Designing a Nanobody Against an E3 Ubiquitin-Protein Ligase

The target, an E3 ubiquitin-protein ligase: MANDSCCICLDDFSSTLHDVKELKCKHKFHVHCIEQALKQKSFCPMCNTPVGAPCGNQPIGGRMTWSMNNRIHLPGYDNFGAIVIRYSFSGGTQQHNHPHPGQRYSGTTRIAYLPDSHEGQEVLALLTRAFDARLIFTVGRSITSGRDNQITWNDIHHKTRTHGGAHGYGYPDPEYLKRVKEDLRAKGIY

The starting nanobody: QVQLVESGGGVVQAGGSLRLSCAASGSISDAEILAWYRQAPGNVRRLVAAIEVLTGYLNYEDSVRGRFTISRDNAENTVSLQMNSLKPEDTAIYYCNVQFPDPDSPDPIDSWGQGTQVTVSS

Structure prediction before any mutation:
Amino acid sequence: MANDSCCICLDDFSSTLHDVKELKCKHKFHVHCIEQALKQKSFCPMCNTPVGAPCGNQPIGGRMTWSMNNRIHLPGYDNFGAIVIRYSFSGGTQQHNHPHPGQRYSGTTRIAYLPDSHEGQEVLALLTRAFDARLIFTVGRSITSGRDNQITWNDIHHKTRTHGGAHGYGYPDPEYLKRVKEDLRAKGIY
Amino acid sequence: QVQLVESGGGVVQAGGSLRLSCAASGSISDAEILAWYRQAPGNVRRLVAAIEVLTGYLNYEDSVRGRFTISRDNAENTVSLQMNSLKPEDTAIYYCNVQFPDPDSPDPIDSWGQGTQVTVSS
Repeated sequence: MANDSCCICLDDFSSTLHDVKELKCKHKFHVHCIEQALKQKSFCPMCNTPVGAPCGNQPIGGRMTWSMNNRIHLPGYDNFGAIVIRYSFSGGTQQHNHPHPGQRYSGTTRIAYLPDSHEGQEVLALLTRAFDARLIFTVGRSITSGRDNQITWNDIHHKTRTHGGAHGYGYPDPEYLKRVKEDLRAKGIY
Repeated sequence: QVQLVESGGGVVQAGGSLRLSCAASGSISDAEILAWYRQAPGNVRRLVAAIEVLTGYLNYEDSVRGRFTISRDNAENTVSLQMNSLKPEDTAIYYCNVQFPDPDSPDPIDSWGQGTQVTVSS
């Protein structure tokens, strides 16, 4: 009975008055109800699964590359080499989805590290999809300098150092690969 | 933060060479990335060449690969860009960039020079 009704309007799907729509997550709604809800928030109202492709406000025109380096061994992954991820961006002008539209930002280059393990390769593939969805970086205020209009890391945590442990943004950090997958899933990358 | 001063720019005929130098006011031995960027008139600033200090990896923009060479001199705290076979398309302001780790942030500390003009005439 409860699963035979729209959770938005609470009317039965057995009624012939309204069309029913099924999302990819398999939850069903009356068409009018879900179309109104998706205009406000592009998530399933029952399970909070994203509807549509994820997209962030990362600067356009960035480049992501990587290589394997078998001479770099990350603490906690001593029997593996490292994946060295390289991000680069040109400078540009902030758009309407950035904090200060019309103001400029400088280009940058960033490096991050993953173990060249099976799980590290999984995370690399997810980060590649997140980069293509413009989710890895944003434009904002640097915590260090206090300067606005900087290309900064978004919510998806990276290890920018090989050593120094979790507090140093490096290794060892036994829970890092699990946490970054959770970050990615929260952005719709799984 | 270190101060960066570029030199060696100027006017040169197509096919010629220039060597840019970037002097740092302090040690660059703890840097993570040493780089040159350029900005042509009416365009955005974009990467030309970079050194990854830990790995020794050299990254070049495709249009300069084989013509430009980035290098560093730790004793002199300098980063250099040797530019050979220059083309009119290489005309730009060239900027030195050095990135240092920030112990309190995954974002690096970027230092930038004020730039040096390179003009390649036909």

Residues are numbered sequentially along each chain, without an antibody numbering scheme. All structures and binding outcomes here come from computation, and none has been measured.

The site combines strands and loops of the target. The nanobody's CDR1 and CDR2 lie against target Arg86, Thr109, Ile111 and Tyr113, while CDR3 reaches target Thr144, Trp153, Arg161 and Tyr169. Each round mutates the parent sequence, the best nanobody so far, and is compared with it.

Problem: What does Pro101Asp + Pro108Trp do in CDR3?

Solution: Predicted affinity falls sharply. Asp101 forms a salt bridge with target Arg161, and Trp108 adds target Trp153 to its contact with target Arg110. These gains do not explain the loss. Prolines restrict the backbone, so removing both may loosen the loop.

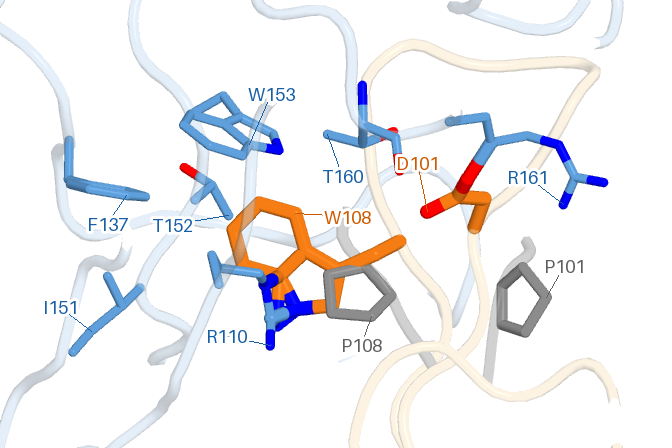
Pro101Asp and Pro108Trp near target Arg110, Trp153 and Arg161, with old side chains gray, new ones orange and target residues blue. Throughout, dashed lines are the polar contacts of just the one model drawn; the discussion ignores those that don't recur across predictions.

Problem: How does Ile33Gln + Asp107Thr fare?

Solution: It comes out far behind in the prediction, with no reliable placement on the target. In the parent, CDR1's Ile33 rests against target Thr109 and Ile111, and Asp107 hydrogen-bonds to the backbone of target Trp153. Polar glutamine may suit the first spot poorly, though either mutation could be responsible.

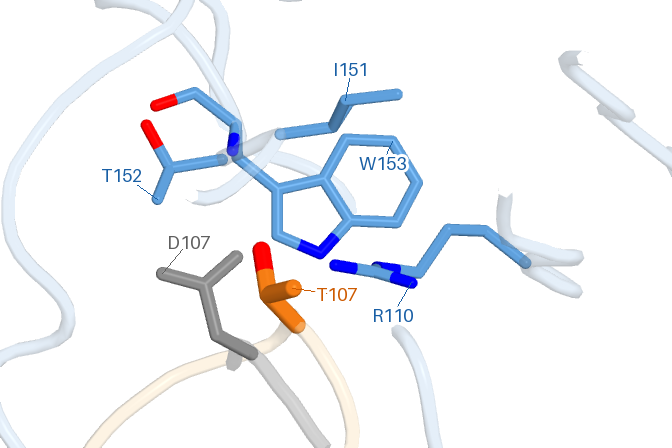
Asp107Thr near target Thr152 and Trp153, laid onto the parent's pose.

Problem: What follows from Pro106Met + Asp107Glu in CDR3?

Solution: Predicted affinity rises, and this becomes the parent sequence. Met106 keeps proline's contacts with target Trp153 and Tyr169 and extends to target His157, His158 and Thr160. Glu107 trades target Thr152 and Trp153 for hydrogen bonds to target Ser142 and the backbone of target Ile143 and Thr144. Longer reach plausibly helps at both positions, but their shares cannot be separated.

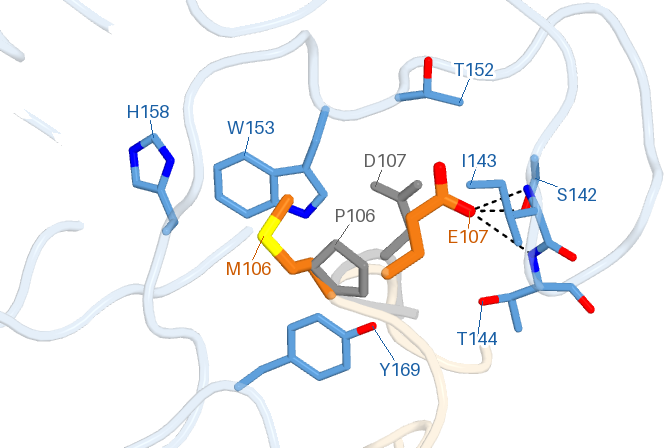
Pro106Met and Asp107Glu with target Ser142, Thr144, Trp153, His158 and Tyr169.

Problem: How does CDR3 respond to Asp102Glu + Pro103Leu + Glu107Phe + Asp110Val?

Solution: The variant is far less likely to bind, by the model, and its pose is uncertain. Phenylalanine cannot make Glu107's side-chain hydrogen bonds, and lengthening Asp102 may disturb its bond to target Thr144. Pro103 and Asp110 had only marginal contacts.

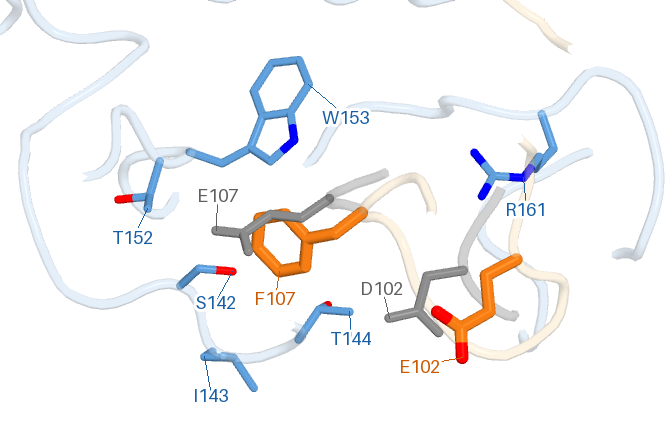
Glu107Phe and Asp102Glu near target Ser142, Thr144 and Arg161.

Problem: What is the effect of Leu54Phe + Ser105Thr?

Solution: The pair is predicted to be very damaging. In CDR2, Phe54 keeps target Ile72 but exchanges target Tyr113 for Thr162. Thr105 still hydrogen-bonds to target Thr144 and now touches target Ile143, but loses the backbone bond to target Arg161. The added bulk may shift both loops.

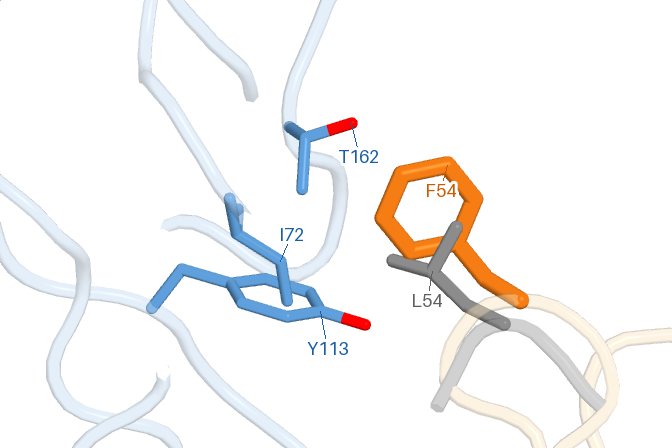
Leu54Phe among target Ile72, Tyr113 and Thr162.

Problem: Where does Glu52Tyr + Pro101Lys leave the design?

Solution: It is far inferior by the score, with no dependable pose. Tyrosine cannot reproduce the salt bridge between CDR2's Glu52 and target Arg86. Lysine brings a positive charge where Pro101 lay against target Arg161, so repulsion may contribute.

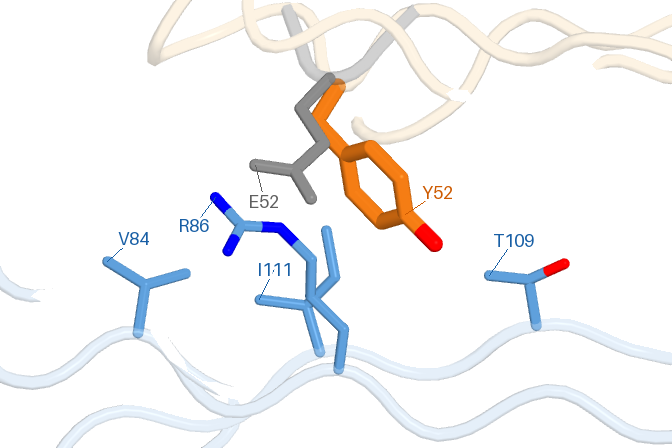
Glu52Tyr near target Arg86 and Ile111, laid onto the parent's pose.

Problem: What comes of Thr55Glu + Pro103Tyr?

Solution: Predicted affinity drops steeply. Both original residues only graze the target. Glu55 gains a salt bridge with target Arg86, a hydrogen bond to target Asn69 and contact with target Ile72 and Val84, while Tyr103 leans on target Arg161. The richer contacts leave the result unexplained.

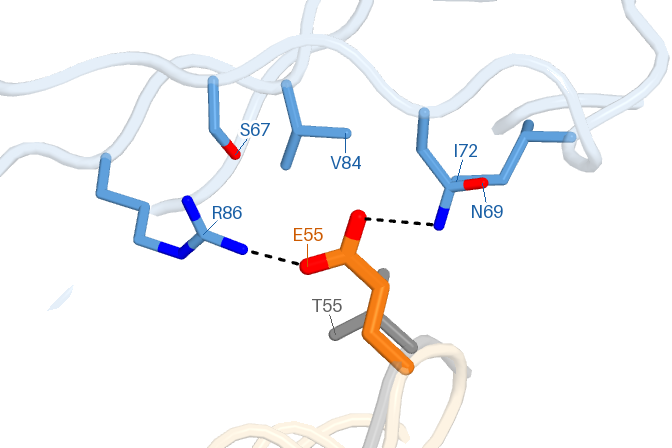
Thr55Glu with target Asn69, Ile72, Val84 and Arg86.

Problem: How does Ile33Val + Leu54His compare?

Solution: It lands far behind in the prediction, and the model cannot place it with confidence. Valine shortens the side chain facing target Thr109 and Ile111, and histidine brings polarity between target Ile72 and Tyr113. Either could weaken the hydrophobic fit.

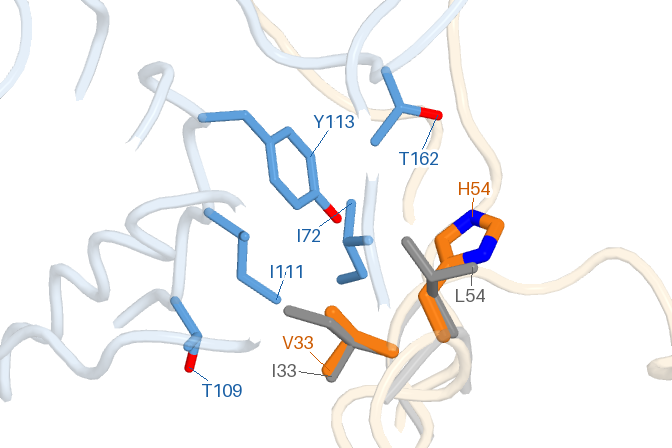
Leu54His and Ile33Val near target Ile72, Ile111 and Tyr113, laid onto the parent's pose.

Problem: What happens with Asp104Val + Glu107Gln?

Solution: The model rates binding much less likely. Val104 loses the backbone hydrogen bond to target Tyr169. Gln107 gives up target Ser142 and Ile143, touching target Thr152 and bonding to target Thr144 through its own backbone. A carboxylate may accept the local hydrogen bonds better than an amide.

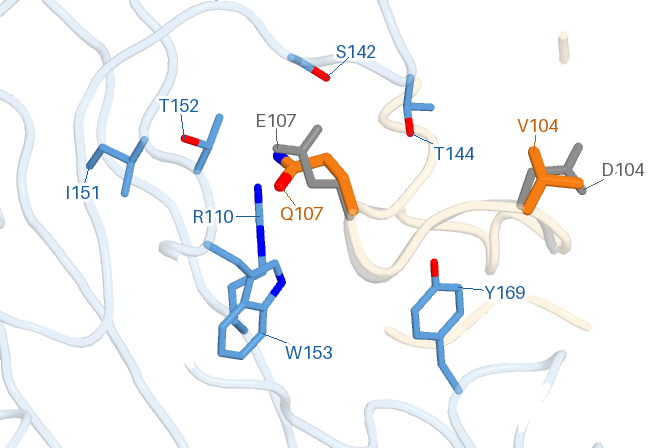
Glu107Gln and Asp104Val with target Ser142, Thr144, Thr152 and Tyr169.

Problem: What does Leu54Ser + Tyr57Val do in CDR2?

Solution: Predicted affinity falls a long way. Ser54 hydrogen-bonds to target Tyr113 but loses leucine's nonpolar contacts, and Val57 scarcely reaches target Arg86, on which the tyrosine rested. The nanobody's Glu107 also swings from target Ser142 toward target Arg110 and Trp153. The smaller side chains probably cover too little surface.

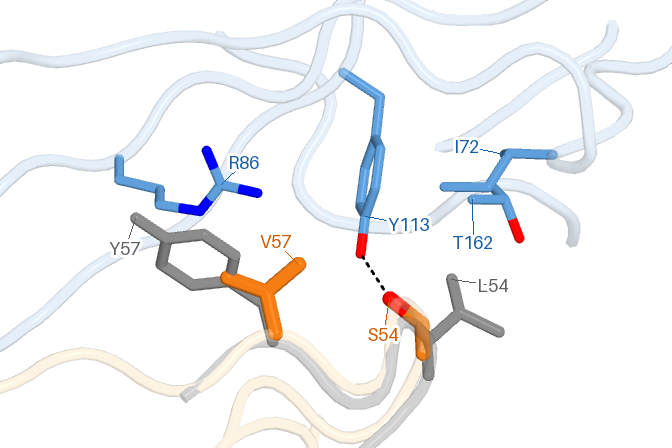
Leu54Ser and Tyr57Val with target Ile72, Arg86 and Tyr113.

Problem: How is Glu52Asn + Glu107Gln judged?

Solution: It is much inferior by the score, and no trustworthy pose emerges. Both acids become neutral amides, ruling out the salt bridge to target Arg86 and possibly weakening the hydrogen bonds around target Ser142.

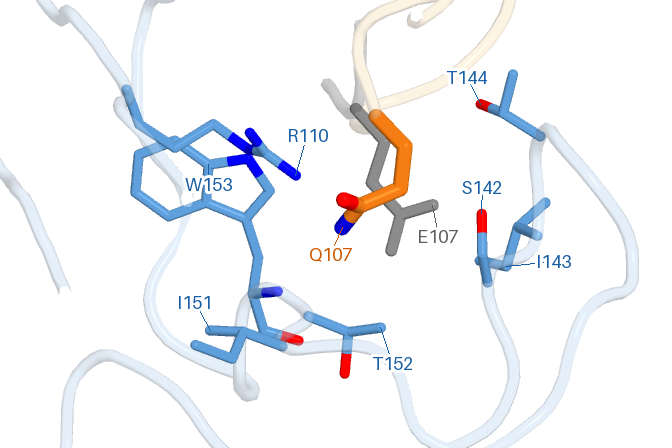
Glu107Gln near target Ser142, Ile143 and Thr144, laid onto the parent's pose.

Problem: What is the outcome of Leu58Thr + Asp102Asn?

Solution: The pair is predicted to be advantageous and is carried forward. Position 58 in CDR2 makes no lasting target contact with either residue. Asn102 keeps the hydrogen bond to target Thr144 but loses the backbone bond to target Arg161, and the nanobody's Ser105 loses its bond to target Thr144. The contacts do not account for the gain.

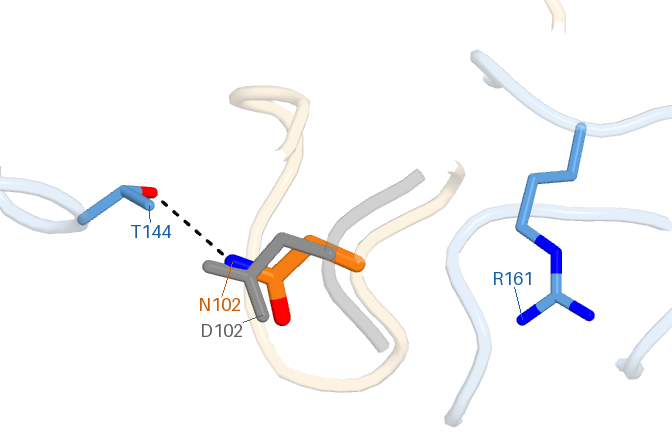
Asp102Asn with target Thr144 and Arg161.

Problem: What does Tyr57Phe + Ile109Leu bring?

Solution: Predicted affinity is about unchanged, and the parent sequence stays. Phe57 lies against target Arg86 as tyrosine did, suggesting that the ring matters more than the hydroxyl. Leu109, like isoleucine, only brushes target Thr144.

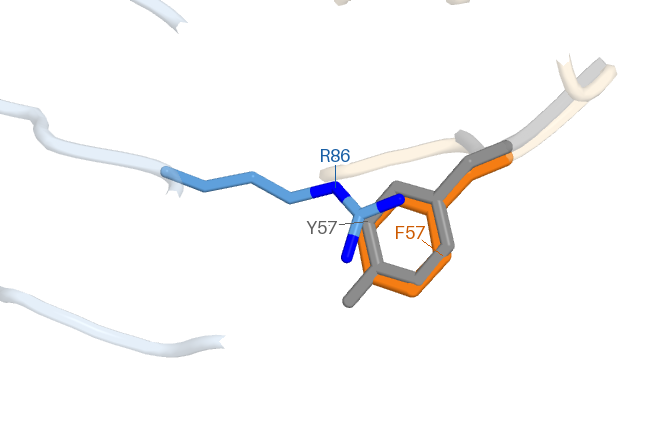
Tyr57Phe beside target Arg86.

Problem: How does Pro103Glu + Met106Ala perform?

Solution: It finishes far behind in the prediction. Glu103 makes contact with target Arg161, though without a salt bridge. Ala106 retains target Trp153 and Tyr169 but cannot reach target His157, His158 or Thr160, which supports a role for methionine's length.

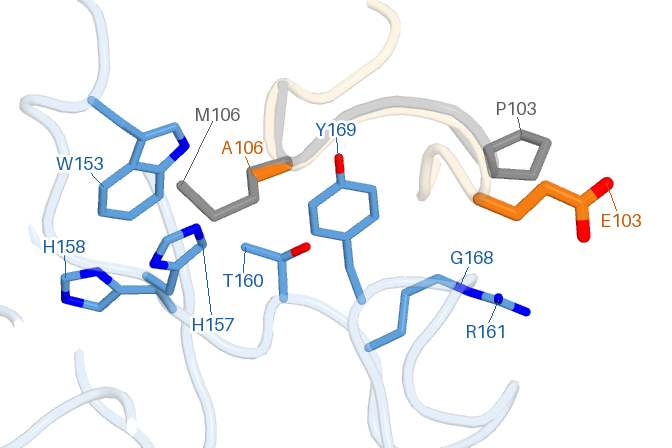
Met106Ala and Pro103Glu with target Trp153, His157, His158, Thr160 and Arg161.

Problem: What results from Glu52Val + Met106Pro?

Solution: The combination is predicted to be severely damaging, and the pose is unresolved. Valine cannot pair with the charge of target Arg86, and the returning proline lacks methionine's reach. Since the starting design docks with Pro106, losing Glu52 is the likelier cause of the uncertain pose.

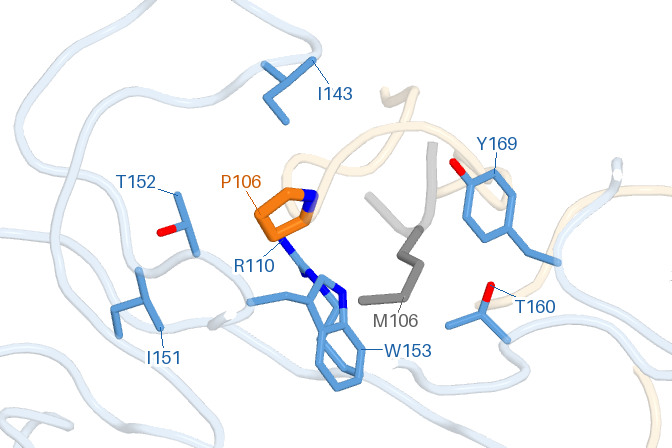
Met106Pro near target Trp153, Thr160 and Tyr169, laid onto the parent's pose.

Problem: What about Glu32Gly + Ile33Tyr + Leu54Ser + Pro108Leu?

Solution: Binding becomes far less likely, by the model, which finds no convincing placement. Glu32 has little contact by now, but Tyr33 may crowd target Thr109 and Ile111, Ser54 offers target Ile72 little, and Leu108 replaces the rigid proline against target Arg110. No single cause can be isolated.

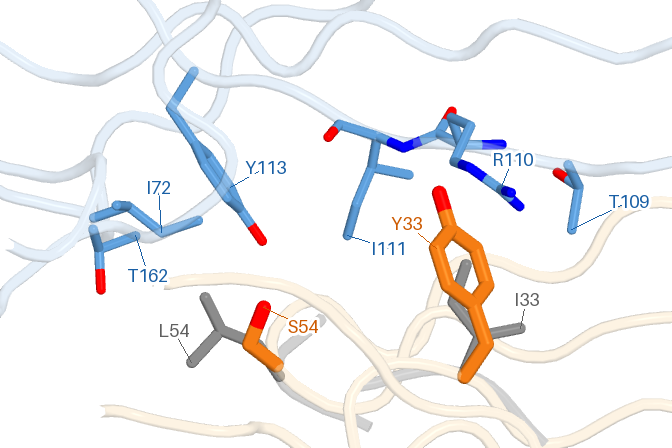
Leu54Ser and Ile33Tyr near target Ile72, Thr109, Ile111 and Tyr113, laid onto the parent's pose.

Problem: How does Leu54Phe + Pro103His turn out?

Solution: Predicted affinity declines sharply. Phe54 again keeps target Ile72 and loses target Tyr113. His103 gains hydrogen bonds with target Arg161 and Tyr169, yet every variant replacing Pro103 has fallen far behind, hinting that this proline shapes CDR3.

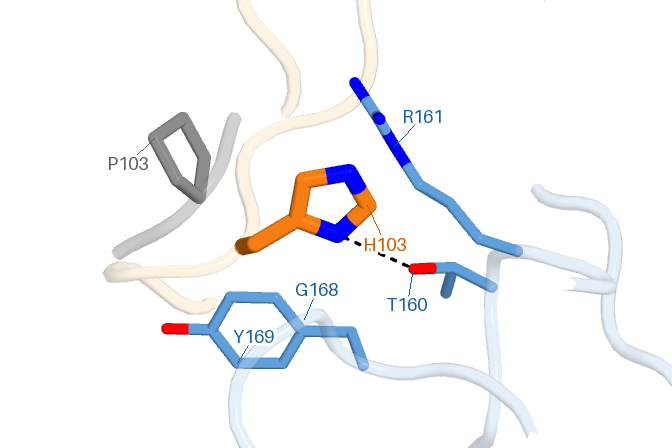
Pro103His near target Arg161 and Tyr169, with the parent laid onto the new pose.

Problem: What is the effect of Glu32Asn + Tyr57Phe + Asn59Gln + Asp110Gln?

Solution: It comes out ahead in the prediction and becomes the parent sequence. Asn32 settles against target Ile111, whereas glutamate only skimmed target Thr160 and Arg161. Phe57 stays on target Arg86, Gln59 lightly touches target Arg86, Ser88 and Thr109, and Gln110 grazes target Arg110. Asn32 makes the clearest new contact, but the credit belongs to the group.

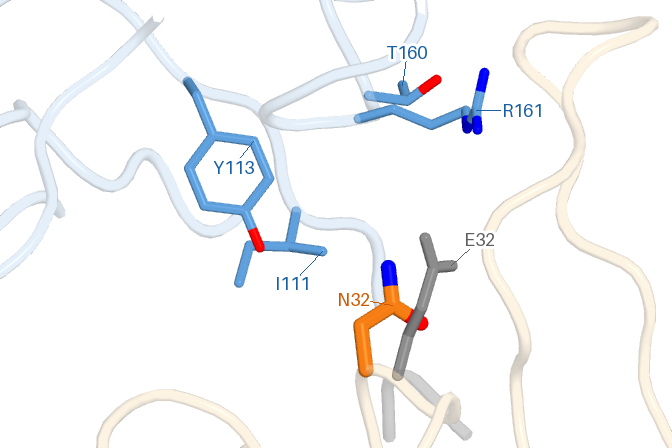
Glu32Asn with target Ile111, Thr160 and Arg161.

That round gives the best design overall, far superior to the start by the score and with a confidently modelled interface. It carries Glu32Asn + Tyr57Phe + Leu58Thr + Asn59Gln + Asp102Asn + Pro106Met + Asp107Glu + Asp110Gln.

The final nanobody: QVQLVESGGGVVQAGGSLRLSCAASGSISDANILAWYRQAPGNVRRLVAAIEVLTGFTQYEDSVRGRFTISRDNAENTVSLQMNSLKPEDTAIYYCNVQFPNPDSMEPIQSWGQGTQVTVSS

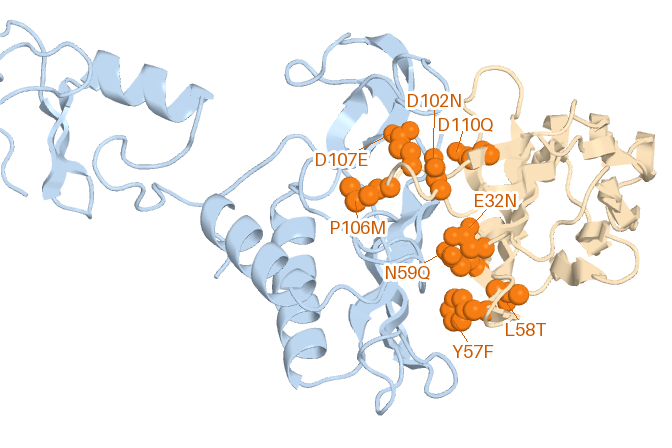
The final complex, with the target pale blue, the nanobody pale orange and side chains that differ from the start as orange spheres.

Mutations always came in groups, so preferences at single positions are inferences. In CDR1 and CDR2, the predictions favor an acid at 52 and an aromatic ring at 57 against target Arg86, isoleucine at 33 against target Thr109 and Ile111, and leucine at 54 beside target Ile72. In CDR3, they favor a long, flexible hydrophobic side chain at 106, spanning target Trp153 to Tyr169, and glutamate at 107, hydrogen-bonding to target Ser142 and Thr144. Neutral amides suit 32, 102 and 110. The nanobody's framework residues 42 and 44 to 46 add contacts around target Ser90, Gly91 and Arg104 to Gly107.

The predictions disfavor removing the charge at 52 or 107, resizing or adding polarity at 33 or 54, shortening 106, and replacing the prolines at 101, 103 and 108, even when the replacement makes more contacts.